Substitutions in a two-helix minibinder against a bacterial 3-hydroxyacyl-[acyl-carrier-protein] dehydratase

The site posed a mixed chemical problem. Its centre was greasy, built from phenylalanine, valine, leucine and isoleucine side chains that a binder had to cover with nonpolar groups of suitable size. Around that centre lay charged residues of both signs, together with stretches of backbone open to hydrogen bonding. The target was 3-hydroxyacyl-[acyl-carrier-protein] dehydratase from Bacillota, an enzyme of fatty acid synthesis, and the binder was a 93-residue minibinder. Every effect reported here rests on how a structure prediction model scored the interface; structures and outcomes alike were computed, not measured.

Target sequence: MITFDKIRRYLKQEAPFVFIDKVLEYEVDKRIVALKNVSGGELFSSLHFPEKAIYPGVFLVESVAQTTAVLCYISRKDEESQDTQYLALGGIQQFQFIKPVKPGDSLIIQVDITKRIANMVLVKAVITVDKAVVACGQLSFGVMKDEE

Starting binder sequence: SRRERRYLASVRRILETNVKLAKSNYSEEMKEYLREEALGFLKALALYFKRNGLQKLFDALEDIVKDVAEKNPDVLKDVAERFLKFLEKARKQ

The predicted pose of the binder on its target:
């Protein structure tokens, strides 16, 4: 289990742009499971949409990216560099938004690395709320240095 | 500052992710929904920066949106125009 305070040290992002709260479990170079609690006090929930709060789909993708970045950071312990990595969305393969996510939902974000090629990491992601899938699919992320 | 640069990089990244989602093989209805999400995100962020006295970040949003929309006019031209009108109103408050 990895706490939020450690997670934000592993990421390039800073609050309020950290979209995972806790790592529940992981296997180096293989998989990671993270938790995100969606609250009514979040910056964007009241403005998307004013009559019916729905957690933006882009934040689900960002949660996957940040979960992946944490796994990549943890998995590099055998390397001399422990620098955080900036992951940018490369491609989307059959990633589906299945059910809306609302304030009060707890997201379980499971990411499995399927392939690593040069500066790219390919993942399979499944996000659940109360064991029901809310989004899933395959994504690729480019591992980048600092962005200008 | 370093913190400000990281905030702006996060904003740009999220907006670019919206662009990639909107260009993907989704229905036109889903693509329109994703564009509305992008607009909502930008509005919420502008209000957050203004309310918390983060004027440099508030001002920088316009530049980021113009830059990303210029590079992706097929996806973001309408969103950018609507966001700029929102910014004009927000500055008056």
């Amino acid at each position: 289990m990895i706490t939020f305070d450690k997670i934000r040290r592993y990421l390039k992002q800073e609050a309020p742009f950290v979209f995972i709260d806790k790592v529940l479990e992981y296997e180096v170079d293989k998989r990671i499971v993270a938790l995100k609690n969606v609250s009514g006090g979040e910056l964007f929930s009241s403005l998307h949409f004013p009559e019916k709060a729905i957690y933006p789909g882009v934040f689900l993708v960002e949660s996957v990216a940040q979960t992946t970045a944490v796994l990549c950071y943890i998995s590099r312990k055998d390397e001399e560099s422990q620098d955080t990595q900036y992951l940018a969305l490369g491609g989307i393969q059959q990633f589906q938004f299945i059910k809306p996510v609302k304030p009060g939902d707890s997201l379980i974000i499971q990411v499995d690395i399927t392939k690593r090629i040069a500066n790219m990491v390919l993942v399979k992601a499944v996000i659940t709320v109360d064991k029901a899938v809310v989004a899933c699919g395959q994504l690729s992320f480019g591992v980048m240095k600092d962005e200008e | 500052s370093r913190r400000e640069r990281r905030y702006l990089a996060s904003v740009r990244r999220i907006l670019e992710t919206n662009v990639k989602l909107a260009k993907s093989n989704y229905s036109e209805e889903m693509k329109e929904y994703l564009r509305e999400e992008a607009l909502g995100f930008l509005k919420a962020l502008a209000l957050y920066f203004k309310r918390n006295g983060l004027q440099k970040l508030f001002d920088a949003l316009e530049d980021i949106v113009k830059d990303v929309a210029e590079k992706n006019p097929d996806v973001l031209k309408d969103v950018a125009e609507r966001f700029l009108k929102f910014l004009e109103k927000a500055r008056k408050q």

In the starting model, two binder helices covered the site. On helix 1, Ile14, Thr17 and Leu21 lay over the target's Phe17, Phe19, Val58 and Val61, while Arg3 and Arg6 paired with the target's Glu14. On helix 2, Glu37 hydrogen-bonded to the backbone of the target's Gly57, and Phe41 sat against Phe17, Phe44 and Phe59. Each mutant below was compared with the parent sequence, meaning the best design up to that point.

1. It was the pair R13S and L34F whose consequences for binding were examined first: predicted binding improved. On helix 1, Arg13 had rested on the target's Tyr86, whereas Ser13 made only slight contact with Glu62. On helix 2, Leu34 had touched nothing steadily, and Phe34 now lay against Phe97, where binder Met30 also made contact. An added aromatic contact with Phe97 may explain the gain, although the two substitutions were not separated. Both were carried forward.

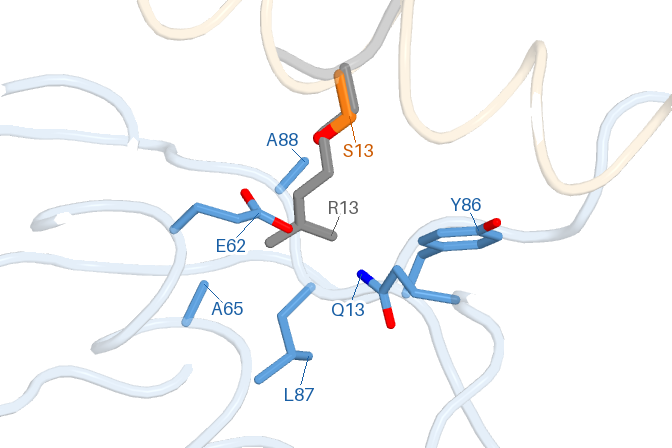
R13S with the old side chain in gray, the new one in orange and target residues in blue, among them Tyr86 and Glu62. Dashes in these pictures mark polar contacts in a single prediction; some don't hold up in repeat predictions, and the text doesn't count them.

2. Predicted affinity after Y7Q stood above that of the parent sequence. Tyr7, near the start of helix 1, had touched the target's Glu14, Ala15 and Phe17 and hydrogen-bonded to the backbone of Ala15. Gln7 kept that hydrogen bond and the contacts with Glu14 and Phe17, losing only the packing against Ala15. Binder Arg3 also settled against Glu14. The aromatic ring was apparently not needed here, since a smaller polar side chain could make the same hydrogen bond. Y7Q joined the parent sequence.

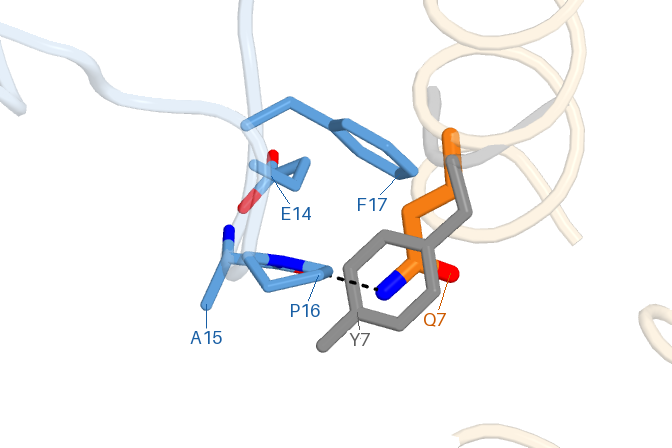
Y7Q beside target residues Glu14, Ala15, Pro16 and Phe17.

3. In this model, N18Y and G40K appeared to leave the binder no better or worse at binding the target. Tyr18, on helix 1, lay against the target's Val58 just as Asn18 had. On helix 2, Gly40 had hardly met Leu47, while Lys40 rested on both Leu47 and Phe49. Elsewhere, binder Lys20 lost its hydrogen bond to the backbone of Leu89, and Tyr33 lost its contact with Phe49. These gains and losses may have offset one another. The parent sequence was kept.

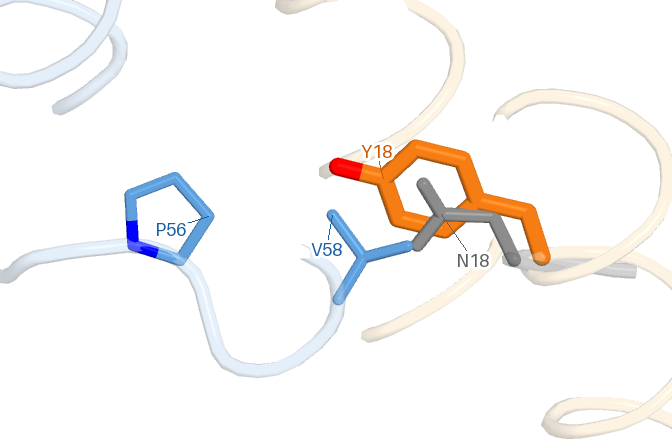
N18Y beside target residues Pro56 and Val58.

4. As a result of R6W and A9P, predicted affinity toward the target was lost. Arg6, on helix 1, had formed a salt bridge with the target's Glu14 despite sitting close to the like-charged Lys12. Trp6 gave up that pairing and lay against Lys12, Tyr86 and Asp146 instead. Binder Arg3 lost its own salt bridge with Glu14. Residue 9 made only slight contacts before and after. Proline fits poorly inside a helix, so A9P may have contributed, but the pair was not separated. The parent sequence was kept.

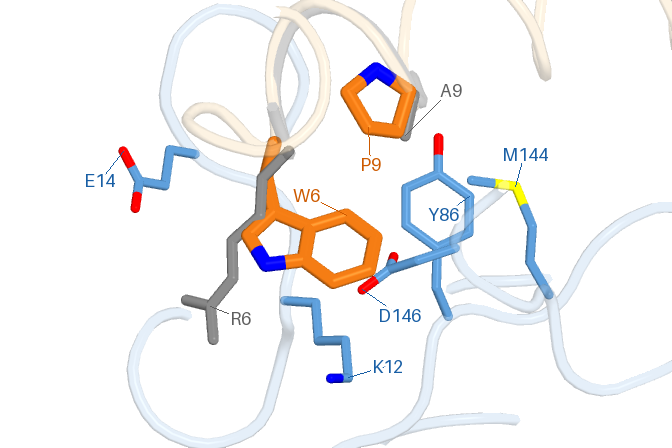
R6W and A9P beside target residues Lys12, Glu14, Tyr86, Met144 and Asp146.

5. It was R3D and E37N whose consequences came next: predicted binding worsened by a large margin. Arg3 had formed a salt bridge with the target's Glu14; Asp3 placed a second negative charge near it. On helix 2, Glu37 had hydrogen-bonded to the backbone of Gly57 and Val58 while touching His48 and Pro56. Asn37 still met His48 and Pro56, and hydrogen-bonded to His48, but lost both backbone bonds. That loss may account for much of the damage, though the contribution of R3D could not be told apart. The parent sequence was kept.

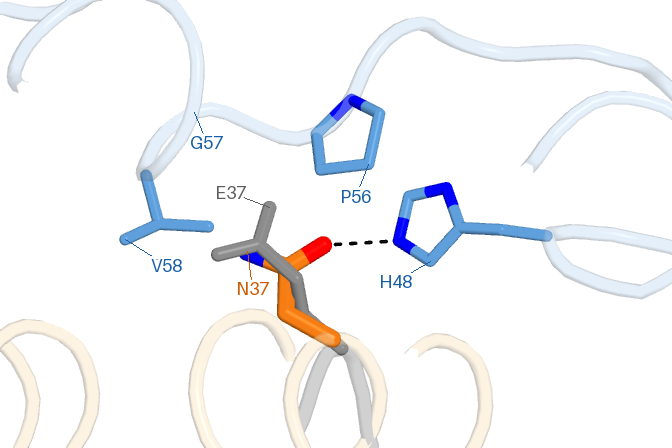
E37N beside target residues His48, Pro56, Gly57 and Val58.

6. Predicted affinity after I14R and E36K stood far below that of the parent sequence. Ile14, midway along helix 1, had covered the target's Phe17, Phe19 and Val58. Arg14 reached Phe17, Phe19 and Phe59 and gained a salt bridge with Glu62, but left Val58. On helix 2, residue 36 only grazed Phe49 in either form. A charged side chain among phenylalanines probably suited the site poorly, and the new salt bridge did not make up for it. The parent sequence was kept.

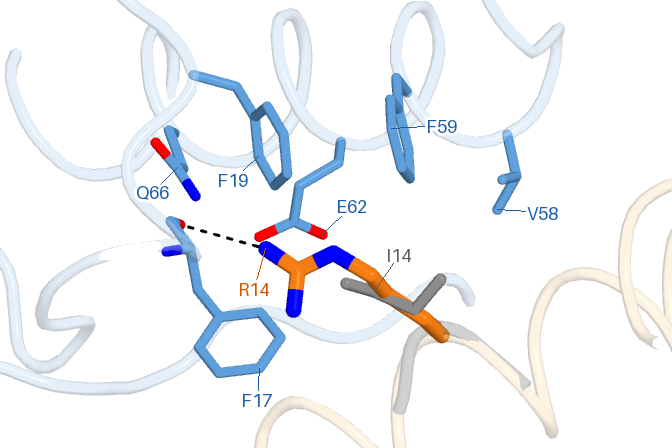
I14R beside target residues Phe17, Phe19, Val58, Phe59, Glu62 and Gln66.

7. In this model, A9K and K43I appeared to leave the binder no better or worse at binding the target. Ala9 had barely met the target's Tyr86. Lys9 touched Tyr86 and Met144, hydrogen-bonded to the backbone of Lys145 and formed a salt bridge with Asp146. On helix 2, Ile43 lay against Leu47, which Lys43 had only brushed. The contacts do not explain why so many additions brought no predicted gain. The parent sequence was kept.

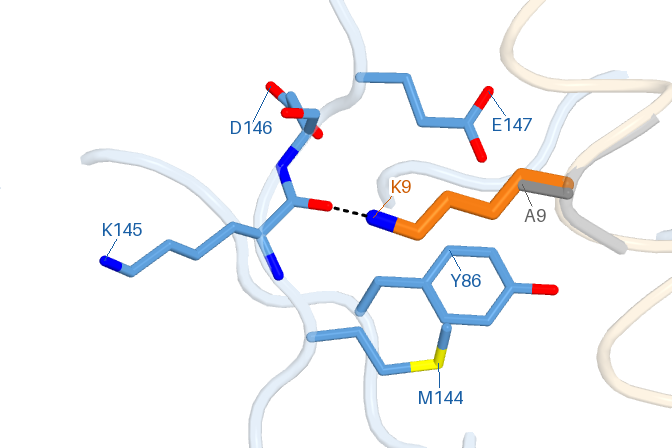
A9K beside target residues Tyr86, Met144, Lys145, Asp146 and Glu147.

8. As a result of K20T and F34V, predicted affinity toward the target was lost. Lys20, on helix 1, had hydrogen-bonded to the backbone of the target's Leu89 and rested on its side chain; Thr20 kept the packing, added Ile92 and lost the hydrogen bond. On helix 2, Phe34 had lain against Phe97, whereas Val34 had no steady partner. The smaller valine probably could not cover Phe97, but the share of each substitution is unknown. The parent sequence was kept.

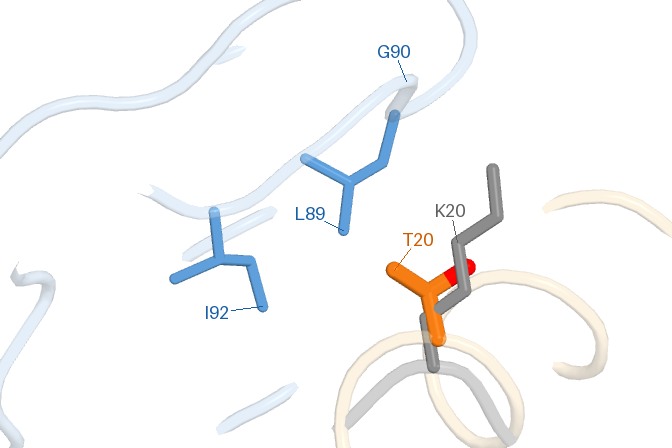
K20T beside target residues Leu89, Gly90 and Ile92.

9. It was N18L, A22I and L45S whose joint consequences were examined here: predicted binding improved. On helix 1, Leu18 covered the target's Val58 as Asn18 had, while residue 22 had no steady contact in either form. On helix 2, Leu45 had rested on Phe17 and Leu43, but Ser45 scarcely met Phe17. A nonpolar leucine may suit Val58 better than a polar asparagine, yet nothing here isolates any one of the three. All three entered the parent sequence.

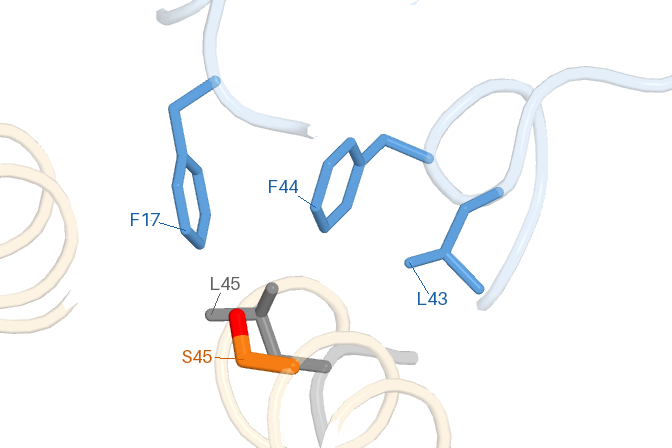
L45S beside target residues Phe17, Leu43 and Phe44.

10. Predicted affinity after L54M stood level with that of the parent sequence. Residue 54 lay in a loop of the binder and made no steady contact with the target, either as leucine or as methionine. One nonpolar side chain had replaced another away from the interface, which fits the absence of any predicted effect. The parent sequence was kept.

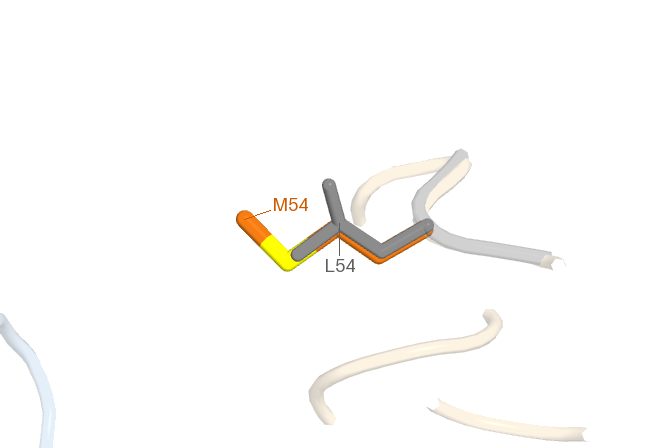
L54M, with no target residue close enough to be drawn.

11. In this model, L21Y and E36W appeared to leave the binder far worse at binding the target. Leu21, on helix 1, had filled the space beside the target's Val58, Ile92 and Phe97. Tyr21 met Val61, Ile92 and Phe97 but lost Val58, and nearby Thr17 and Tyr26 of the binder lost contacts with Val61 and Phe97. On helix 2, Trp36 gained His48 and Phe49. The bulkier, more polar tyrosine probably fitted badly at position 21, though E36W could have added to the harm. The parent sequence was kept.

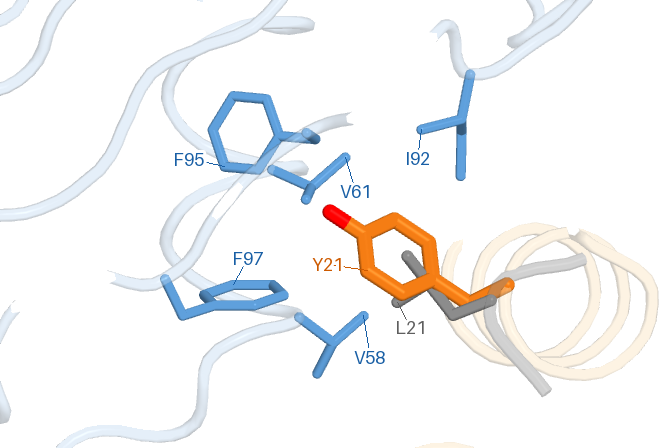
L21Y beside target residues Val58, Val61, Ile92, Phe95 and Phe97.

12. As a result of Y33R, predicted affinity toward the target was neither gained nor lost. Tyr33, on helix 2, had lain against the target's Phe49, while Arg33 found no steady partner. Binder Glu37 also lost its contact with His48. The contact between Tyr33 and Phe49 therefore seemed to contribute little to predicted binding. The parent sequence was kept.

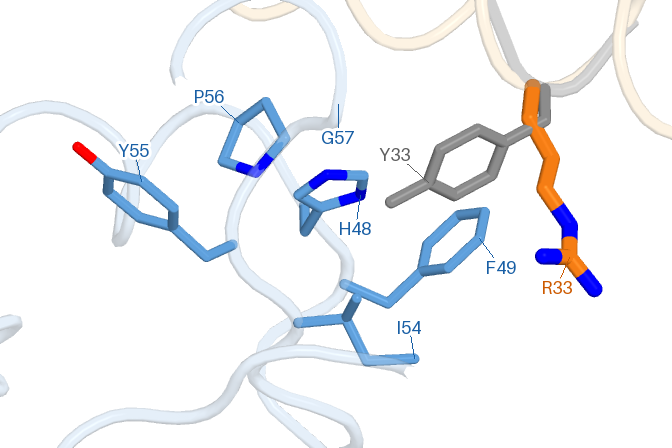
Y33R beside target residues His48, Phe49, Ile54, Tyr55, Pro56 and Gly57.

13. It was R2Y and I14T whose consequences were examined next: predicted binding worsened. Arg2, at the start of helix 1, had formed a salt bridge with the target's Asp146, and Tyr2 made no steady contact. Ile14 had touched Phe19, Val58 and Glu62, whereas Thr14 kept only Val58. Binder Arg6 gained hydrogen bonds to the backbone of Leu11, Lys12 and Gln13. Threonine is smaller and more polar than isoleucine and so probably covered the greasy surface less well, but the lost salt bridge may also have mattered. The parent sequence was kept.

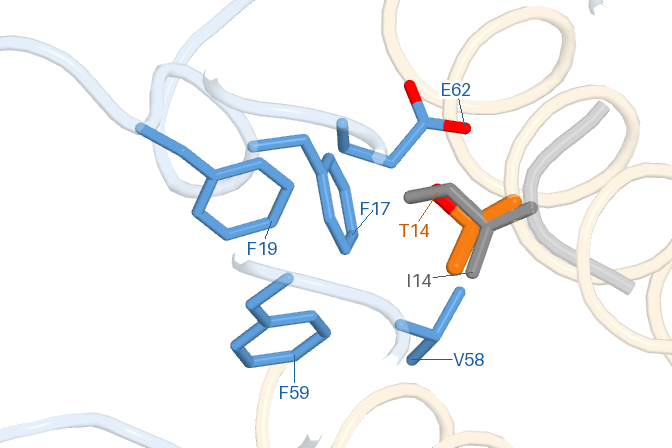
I14T beside target residues Phe17, Phe19, Val58, Phe59 and Glu62.

14. Predicted affinity after R5W, S10Y and E37G stood below that of the parent sequence. On helix 1, residue 5 had no steady contact in either form. Ser10 had rested on the target's Phe17; Tyr10 kept that contact, added Lys12, Gln13 and Tyr86, and hydrogen-bonded to the backbone of Lys12. On helix 2, Gly37 had no side chain with which to replace Glu37's hydrogen bonds to the backbone of Gly57 and Val58. Their loss may have outweighed the additions around Tyr10, although the three substitutions were tested only together. The parent sequence was kept.

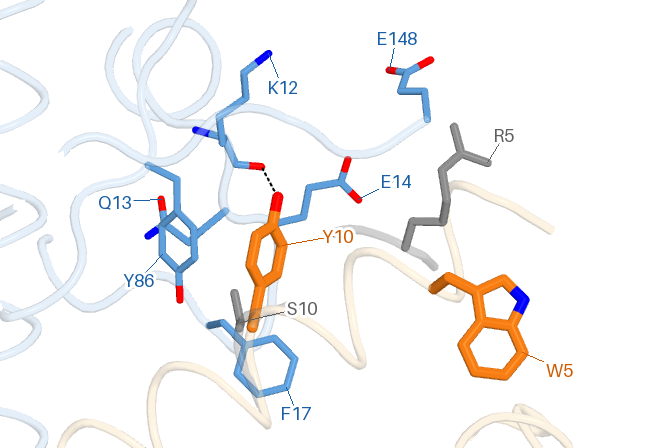
S10Y and R5W beside target residues Lys12, Gln13, Glu14, Phe17, Tyr86 and Glu148.

15. In this model, Y33F, E36P and E37K appeared to leave the binder far worse at binding the target. All three positions lay on helix 2. Phe33 lost the target's Phe49, and Pro36 lost the slight contact Glu36 had made with His48. Lys37 formed a salt bridge with Glu51 and still met Pro56 and Val58, but the hydrogen bonds to the backbone of Gly57 and Val58 were gone. Losing those bonds may have cost more than the new salt bridge returned, though the effects of the three cannot be divided. The parent sequence was kept.

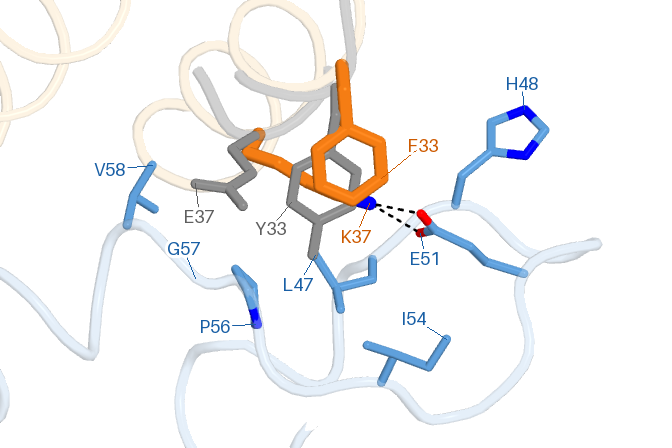
E37K and Y33F beside target residues including His48, Glu51, Pro56, Gly57 and Val58.

16. As a result of R6Q, V11A and Y48V, predicted affinity toward the target was lost. On helix 1, Gln6 kept its contact with the target's Lys12 and hydrogen-bonded to Asp146, but gave up Arg6's salt bridge with Glu14. Val11 had covered Phe17, which Ala11 hardly reached. On helix 2, Tyr48 had touched Pro16 and Leu43, and Val48 kept only Leu43. Smaller side chains at positions 11 and 48 probably left more of the nonpolar surface uncovered, but no single substitution can be blamed. The parent sequence was kept.

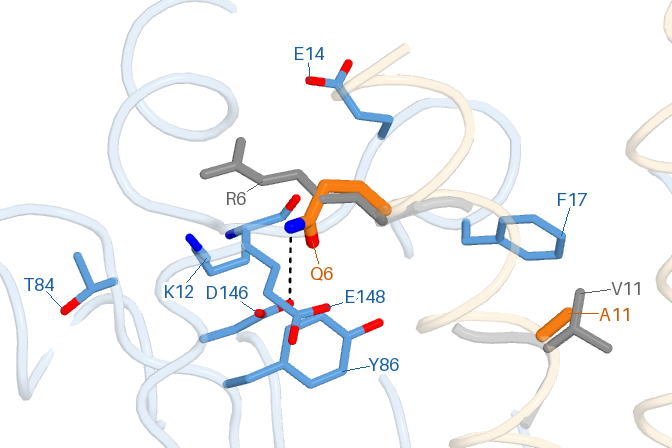
R6Q and V11A beside target residues including Lys12, Glu14, Phe17, Tyr86 and Asp146.

17. It was R3E and R6I whose consequences were examined here: predicted binding held. Both arginines, on helix 1, had formed salt bridges with the target's Glu14. Glu3 instead brought a like charge near it, and Ile6 made only slight contact with Lys12, Gln13 and Glu14. Removing Arg6 also removed a positive charge from beside Lys12, which may have offset part of the loss. The parent sequence was kept.

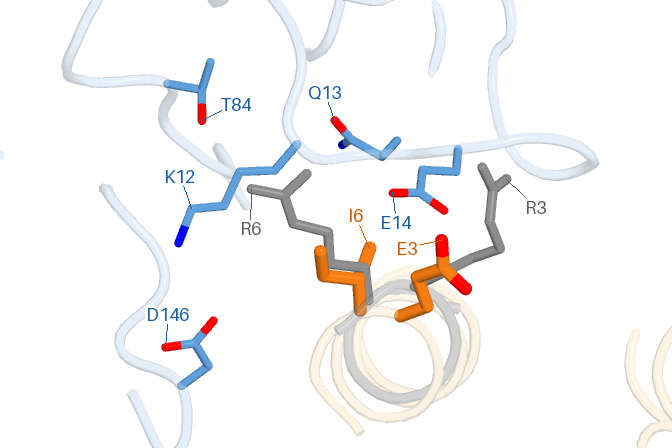
R6I and R3E beside target residues Lys12, Gln13, Glu14, Thr84 and Asp146.

18. Predicted affinity after K20R, L21G and F49Y stood far below that of the parent sequence. On helix 1, Arg20 kept Lys20's contact with the target's Leu89 and hydrogen-bonded to the backbone of Leu89 and Gly90. Leu21 had covered Val58, Ile92 and Phe97, but Gly21 only brushed Ile92. On helix 2, Phe49 had rested on Phe17, which Tyr49 scarcely met. The loss of a nonpolar side chain at position 21 probably weighed heavily, although F49Y may have contributed. The parent sequence was kept.

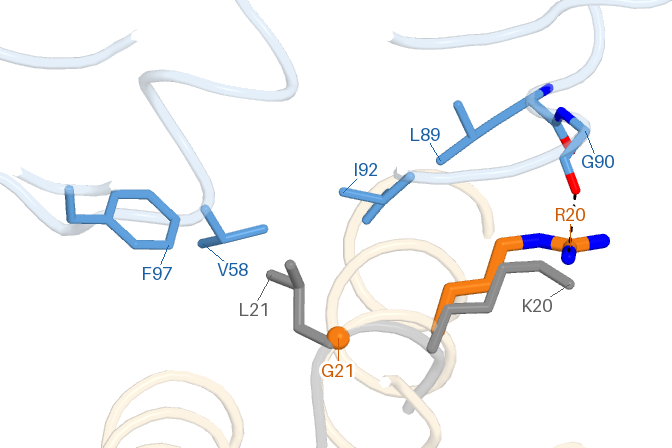
K20R and L21G beside target residues Val58, Leu89, Gly90, Ile92 and Phe97.

The overall best design was therefore the ninth mutant, which combined R13S, L34F, Y7Q, N18L, A22I and L45S. Its predicted binding was far better than that of the starting sequence, and its interface was modelled with confidence.

Final binder sequence: SRRERRQLASVRSILETLVKLIKSNYSEEMKEYFREEALGFLKASALYFKRNGLQKLFDALEDIVKDVAEKNPDVLKDVAERFLKFLEKARKQ

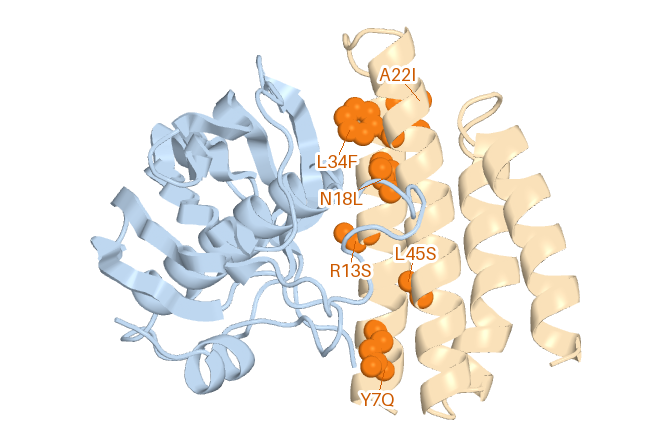
The whole final complex, with the target in pale blue, the binder in pale orange and the side chains that differ from the start as orange spheres.

Taken together, the predictions favor a binder that covers this target's greasy centre with nonpolar side chains of the right size. Position 21 called for leucine against Val58, Ile92 and Phe97: mutants with tyrosine or glycine there fared far worse. Position 14 called for isoleucine near Phe19 and Val58, and mutants carrying arginine or threonine lost predicted affinity. Phenylalanine at 34, facing Phe97, and leucine at 18, facing Val58, both arrived in improved designs, but always in company.

Polar groups were favored where they met the target's backbone. Glutamine at position 7, tested alone, improved on tyrosine while keeping the hydrogen bond to Ala15. Glutamate at 37 bonded to the backbone of Gly57 and Val58, and every mutant with asparagine, glycine or lysine there was predicted to bind less well, though each also carried other substitutions.

The charged rim was less clear. Salt bridges to Glu14 from positions 3 and 6 were present in the best design, yet R3E and R6I together cost nothing in the model. Positions 33 and 54 tolerated the single changes tried, arginine and methionine. What the predictions advise against is charge or undersized side chains over the phenylalanines and valines, the loss of Glu37, and, more tentatively, proline within either helix. New contacts alone were no guide to success, since several mutants gained them without any predicted benefit.